# A nanobody against a TTHB210-like protein, one swap at a time

The target is a TTHB210-like domain-containing protein from Alphaproteobacteria, and the sequence used may be just one domain of it. The binding site combines short helical stretches with loops, mixing nonpolar side chains, polar groups and exposed backbone. The binder is a nanobody of 114 residues.

Target sequence: MKKALSLASALLASVSLTAFAGSADKSIVKSPPASPYQQVSKLVPLPDFLPGMGQLFVDPATLPAGPFLAYDHDKKLVSTIYMVPLKDINPDNSFDNLSAPGGNVDHVDVYYNAGHPGVGEPHAHIVMWHIPADKESRVAK

Starting nanobody: QVQLVESGGGLVQVGGSLRLSCVVSGSVDDILLMGWYRQAPGKRREMVADIFDNGVINYAGSVKGRFTISRDNAKKTSYLQMNNVKPEDTGVYYCRLLAYSNYWGQGTQVTVSS

Predicted complex (target, then binder):
């Protein structure tokens, strides 16, 4: 009568692929992004470049909410923006699974807008910046 | 109050044609776009066509060349002309109006039979 069998520990390395809000889609990292995105100034009466935001693109099928892709003067993606009507923020509604197609999000700004061409009713801008806050000057003017 | 009412859905044979209509009732200002969306069972609602106030028109790739969106402002009506229909065009078709707010119709069933 002999011997405990040593259990060989097979370490299953479960490589969890990190589900990631970190990978940017290469088709959008420089303007113009691929279809179905279209330039906002070609759809509504807004300037081609909006100081504080950049050059905006949207898939028209996602209006009014977006996402909107914002680019700096060097045609580099700087933020992903959602425009959420305030009336839609209520107990009977939620905005779930909002994508960040620009990849890694450095920080988020949320602010009020009373309305503009494209989103005429009061809404929140939810700005997911893909760059550090001290680089937002890239779209300041 | 703004309402959108679709009509013209029904059964159509493969290769056939249908014309969908959407009538807007009530007062609405500053229309940005009118559009048509569809949903097949078990699938997400997808854009079929839209037309912007400035005349920009978009089609889903799967319907381009077969479907035509148009609008009659006097009648407050949009149309979707569906030609050369395919089995994959089967679904509930929804009218959309984006103005101050986003409005949807209740939908009309289109069934393409072989």
């Amino acid at each position: 009568m002999k011997k405990a069998l040593s259990l060989a520990s097979a370490l299953l390395a479960s490589v969890s692929l990190t589900a990631f809000a970190g990978s940017a889609d290469k088709s959008i990292v420089k303007s113009p992004p691929a279809s179905p995105y279209q330039q906002v100034s070609k759809l509504v009466p807004l300037p081609d470049f909006l100081p504080g935001m950049g050059q905006l693109f949207v898939d028209p099928a996602t209006l009014p909410a977006g996402p909107f892709l914002a680019y700096d003067h060097d045609k580099k993606l700087v933020s992903t923006i959602y425009m959420v009507p305030l009336k839609d923020i209520n107990p009977d509604n939620s905005f779930d699974n909002l994508s960040a197609p620009g990849g890694n999000v450095d920080h988020v700004d949320v602010y009020y807008n009373a309305g503009h061409p494209g989103v005429g009713e009061p809404h929140a801008h939810i700005v997911m910046w893909h760059i550090p806050a001290d680089k937002e000057s890239r779209v300041a003017k | 109050q703004v309402q959108l009412v679709e009509s013209g859905g029904g059964l159509v044979q493969v290769g056939g044609s249908l014309r969908l209509s959407c009538v807007v009732s009530g007062s609405v200002d500053d229309i940005l776009l009118m559009g048509w969306y569809r949903q097949a069972p078990g699938k997400r609602r997808e854009m079929v066509a839209d037309i912007f106030d400035n005349g920009v028109i978009n089609y889903a790739g799967s319907v381009k060349g077969r479907f035509t969106i148009s609008r009659d402002n006097a009648k407050k009506t949009s149309y979707l002309q569906m030609n050369n229909v395919k089995p994959e065009d089967t679904g509930v078709y929804y009218c959309r109006l984006l103005a101050y707010s986003n409005y949807w119709g209740q939908g009309t069933q289109v069934t393409v039979s072989s």

All structures and binding effects here are model predictions, and experiments might show something different. Residues are numbered sequentially along each chain, without an antibody numbering scheme. Each design makes one swap in the running best, initially the starting nanobody, and is compared with it.

## Across the three CDR loops

The first design puts asparagine in place of Ser101, a CDR3 residue that hydrogen-bonds to the target's Glu121. Predicted affinity is lower, and the model cannot place the variant on the target with confidence. Asparagine can also donate hydrogen bonds, but its larger amide may not fit where the small hydroxyl does.

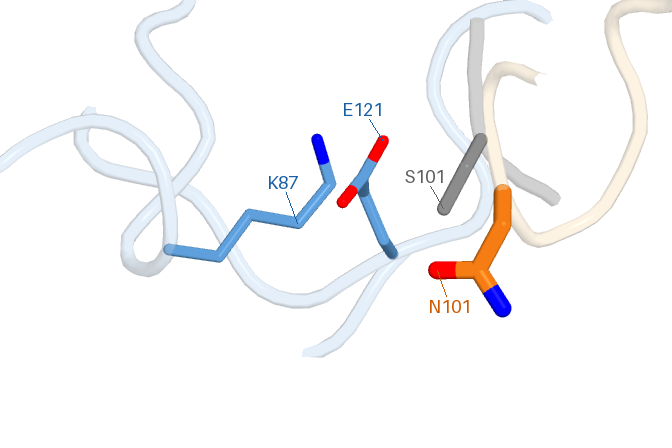
Asparagine in place of Ser101 near the target's Lys87 and Glu121, with the old side chain gray, the new one orange and target residues blue. Only one of the repeated predictions is pictured each time, with dashes for its possible hydrogen bonds; only those that persist from model to model count as bonds in the text.

In CDR1, methionine goes in place of Leu33, which has no consistent contact with the target. Predicted affinity is about the same. The variant's binding position is uncertain, so contacts offer no explanation, and leucine stays.

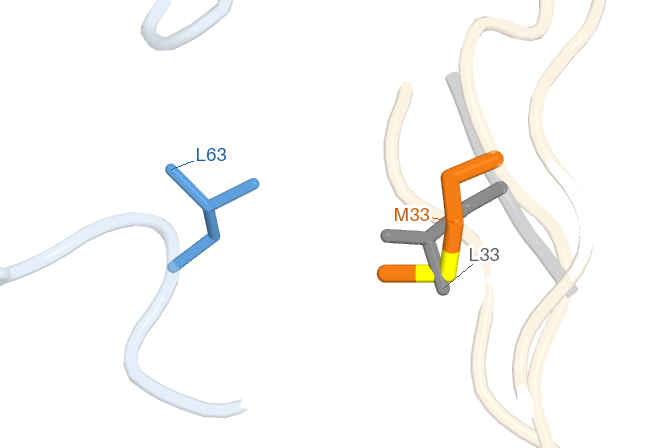
Methionine in place of Leu33, with the target's Leu63.

Next comes leucine in place of Phe52, whose ring in CDR2 rests against the target's Leu43, Pro60 and Leu63. This design has lower predicted affinity. No reliable arrangement of the complex emerges, but a plausible reason is that leucine is too small to span three nonpolar residues as the ring does.

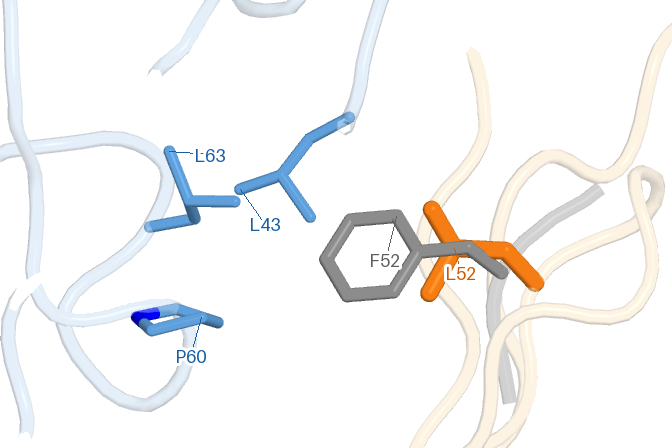
Leucine in place of Phe52, overlaid on the earlier design's pose, with the target's Leu43, Pro60 and Leu63.

## CDR1 beside Val44 and Gly118

The nanobody's Leu32 leans on the target's Val44. With aspartate in place of Leu32, predicted affinity is essentially unchanged. Aspartate still touches Val44 and adds a hydrogen bond to the backbone of the target's Gly118, while the nanobody's Phe52 also reaches Val44. The cost of drawing a charged group out of water may cancel these gains, and the swap is not kept.

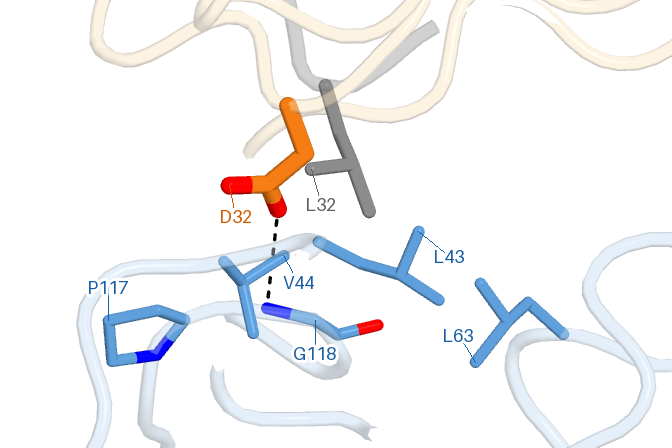
Aspartate in place of Leu32, with the target's Leu43, Val44, Leu63, Pro117 and Gly118.

Another design tries valine in place of Leu32, again changing the side chain that meets Val44. Predicted affinity is higher, and this becomes the running best. Valine sits against Gly118 instead of Val44, and the nanobody's Asn102 loses its contact with the target's Pro64. The contacts alone do not explain the gain, though a compact side chain may settle beside Gly118 without the penalty that aspartate's charge could carry.

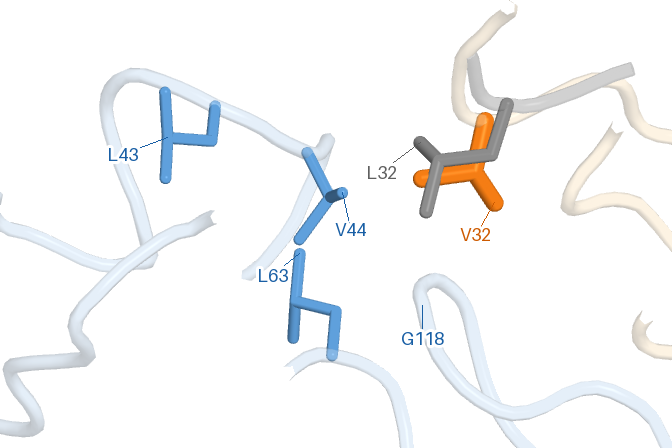
Valine in place of Leu32, with the target's Leu43, Val44, Leu63 and Gly118.

## Around Pro60, Leu63 and Pro64

In CDR2, leucine goes in place of Asp50, which only grazes the target's Pro60. Predicted affinity is much higher. Leucine packs against Pro60, and the nanobody's Asn58 now touches that proline too. A proline ring offers a carboxylate no hydrogen bond, so replacing the charge with a nonpolar surface probably suits it far better. The running best now carries Val32 and Leu50.

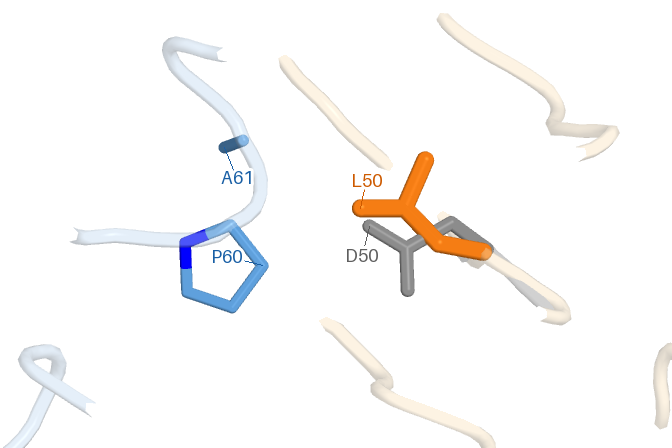
Leucine in place of Asp50, with the target's Pro60 and Ala61.

Besides touching Pro60, the nanobody's Asn58 hydrogen-bonds to the target's Gln38. Glycine in place of Asn58 gives much lower predicted affinity. With no side chain, the position keeps no lasting contact with the target. Losing both interactions is the likely cause, perhaps along with a looser backbone.

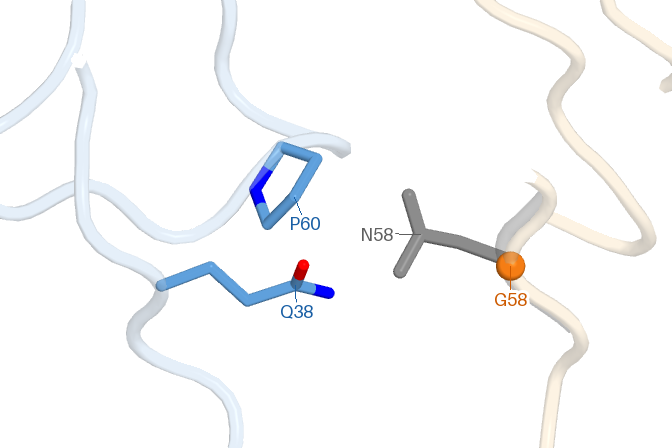
Glycine in place of Asn58, with the target's Gln38 and Pro60.

The next design has glycine in place of Leu98, a CDR3 residue lying against the target's Leu63 and Pro64. Here predicted affinity is far lower, and the model finds no dependable way to seat the nanobody. Removing the side chain probably leaves a gap over this nonpolar patch and makes the loop more flexible.

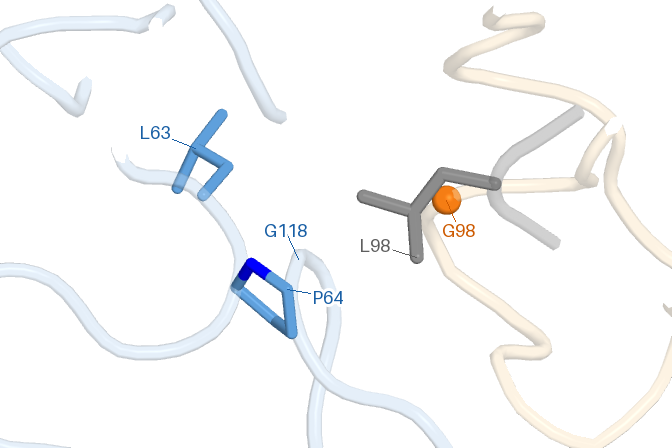
Glycine in place of Leu98, with the target's Leu63, Pro64 and Gly118.

Glutamine in place of Asn58 lengthens the side chain that meets Gln38 and Pro60 by one carbon. Predicted affinity is lower, though the drop is smaller than with glycine. Glutamine keeps the Pro60 contact but loses the hydrogen bond to Gln38. Together, the two variants suggest that both interactions matter and that asparagine holds its amide at the distance the bond needs.

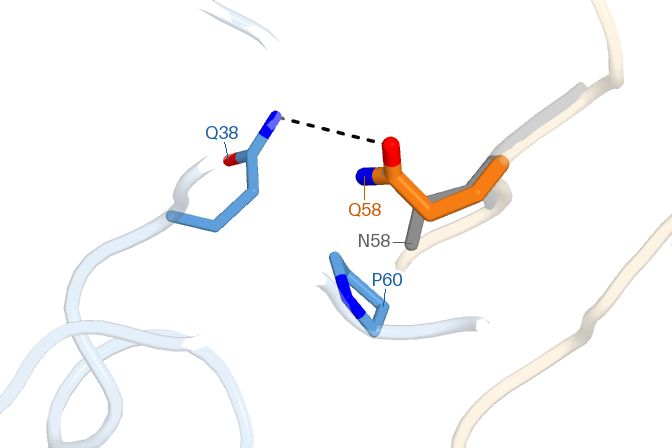
Glutamine in place of Asn58, with the target's Gln38 and Pro60.

Leucine in place of Phe52 returns, now alongside Val32 and Leu50, with the original ring still touching the target's Leu43, Pro60 and Leu63. The result is much lower predicted affinity, and again the variant's placement is uncertain. The extra nonpolar contact from Leu50 apparently cannot stand in for the broad aromatic ring.

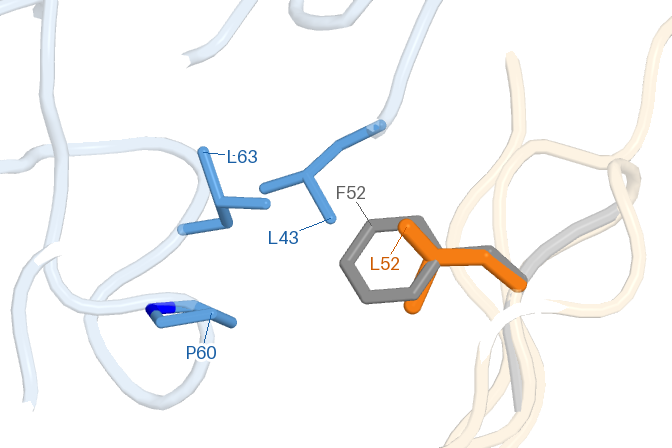
Leucine in place of Phe52, superimposed on the running best's pose, with the target's Leu43, Pro60 and Leu63.

Isoleucine in place of Leu98 moves the branch point of the side chain that covers Leu63 and Pro64. Predicted affinity stays about level. Isoleucine touches only Leu63; elsewhere in the nanobody, Asn102 gains a hydrogen bond to Glu121 and Arg96 loses its bond to the Leu63 backbone. These changes may offset one another. Set beside the glycine design, this suggests that nonpolar bulk matters more here than exact shape. Leucine is retained.

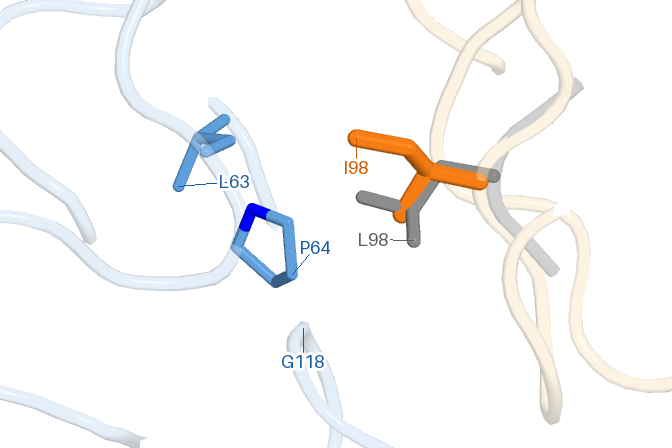
Isoleucine in place of Leu98, with the target's Leu63, Pro64 and Gly118.

## Along the backbone near Lys42, Leu63 and Glu121

Asn54 in CDR2 hydrogen-bonds to the backbone of the target's Lys42. With phenylalanine in place of Asn54, predicted affinity is much lower. The ring lies against the target's Val44 and Pro45 but cannot make the original bond. The new packing seems a poor trade for it, possibly because a backbone polar group is left without a partner.

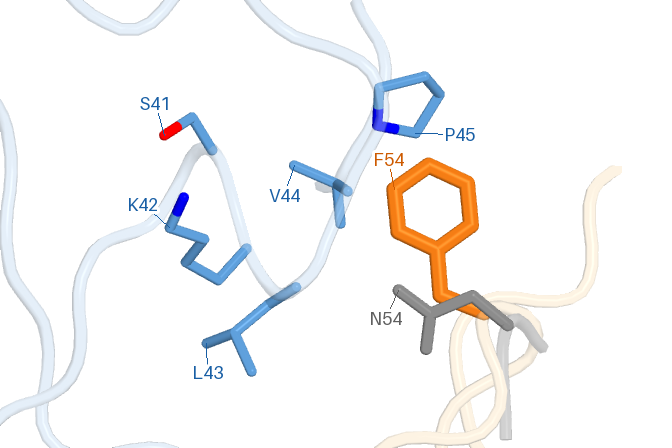
Phenylalanine in place of Asn54, with the target's Ser41 through Pro45.

Back in CDR1, a design puts isoleucine in place of Leu33, which in the running best just brushes the target's Leu63. Predicted affinity comes out lower. Isoleucine actually makes fuller contact with Leu63, so the contacts do not account for the loss. Its branch next to the backbone might strain the loop, a problem that leucine and methionine would both avoid.

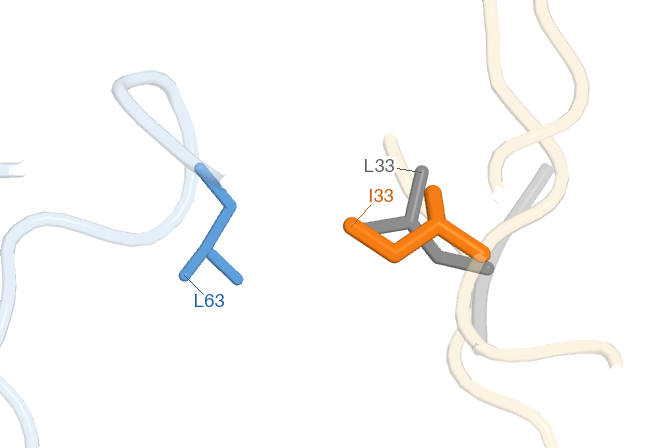
Isoleucine in place of Leu33, with the target's Leu63.

Tyr100 in CDR3 packs against the target's Gly120 and Glu121, and its backbone hydrogen-bonds to that of Glu121. Glutamate in place of Tyr100 yields lower predicted affinity. The backbone bond survives, but the packing disappears. The flat ring probably covers this loop better, and a negative charge beside Glu121 may add repulsion.

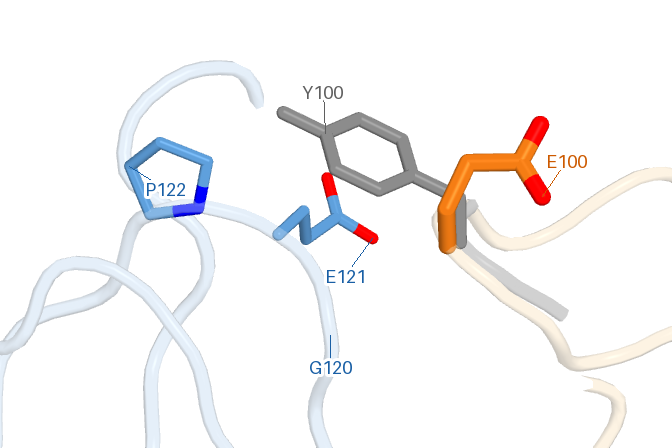
Glutamate in place of Tyr100, with the target's Gly120, Glu121 and Pro122.

Arginine in place of Asn54 brings a long, charged side chain to the position that bonds with the Lys42 backbone. Predicted affinity is lower, by less than with phenylalanine. Arginine hydrogen-bonds to the backbone of the target's Ser41 and Val44 and lies against Val44 and Pro45. Those bonds may partly compensate, but both replacements lose the Lys42 bond, which suggests that the short asparagine's fit is worth more than extra contacts.

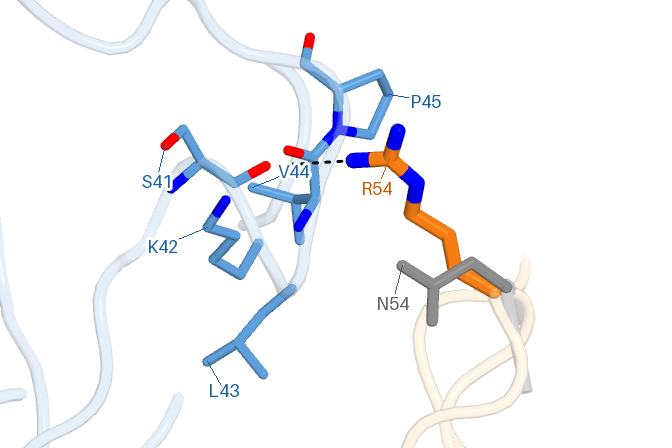
Arginine in place of Asn54, with the target's Ser41 through Pro45.

At the base of CDR3, lysine goes in place of Arg96, which hydrogen-bonds to the backbone of the target's Leu63. Predicted affinity is higher, making this the running best. Lysine keeps the bond and the positive charge, and the nanobody's Asn102 regains its contact with Pro64. The slimmer side chain may let CDR3 settle more comfortably against the target.

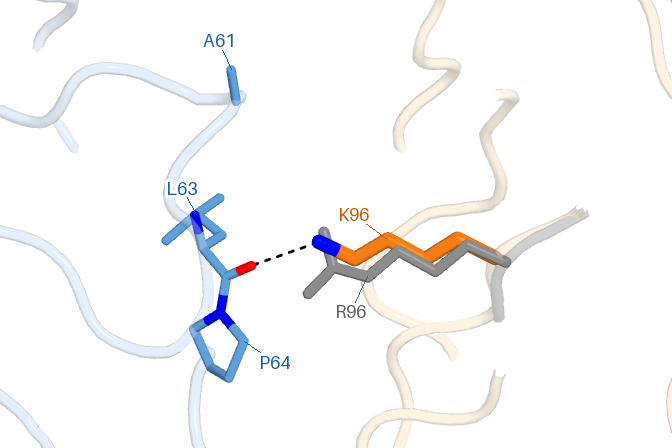
Lysine in place of Arg96, with the target's Ala61, Leu63 and Pro64.

## The whole interface

The best design overall carries valine in place of Leu32, leucine in place of Asp50 and lysine in place of Arg96. Its predicted affinity is much higher than the starting nanobody's, and its interface is modelled with confidence.

Final nanobody: QVQLVESGGGLVQVGGSLRLSCVVSGSVDDIVLMGWYRQAPGKRREMVALIFDNGVINYAGSVKGRFTISRDNAKKTSYLQMNNVKPEDTGVYYCKLLAYSNYWGQGTQVTVSS

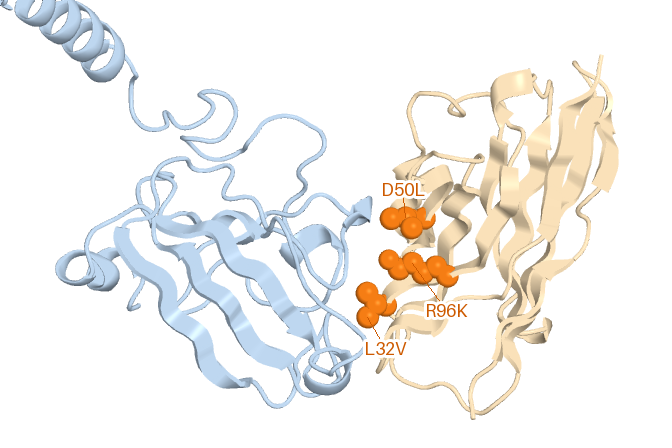
The final complex, with the target pale blue, the nanobody pale orange and the side chains that differ from the start as orange spheres.

The predictions favor nonpolar cover over the target's Leu43, Pro60, Leu63 and Pro64. On the nanobody, that means the aromatic Phe52, leucine rather than aspartate at position 50, and a bulky aliphatic residue at position 98. A compact valine at position 32 suits the spot beside the target's Gly118. The nanobody's Tyr37 and Met47 meet the target's Ala61, and its Val56 meets Leu43, though no swap tests them.

Around this core, the predictions favor closely fitted polar side chains: the nanobody's Asn54 for the target's Lys42 backbone, Asn58 for Gln38, Lys96 for the Leu63 backbone and Ser101 for Glu121, with the ring of Tyr100 lying over Gly120 and Glu121. They argue against shrinking Phe52, putting glycine at 58 or 98, enlarging the polar residues at 54, 58 and 101, using isoleucine at 33, and placing an acidic side chain at 50 or 100.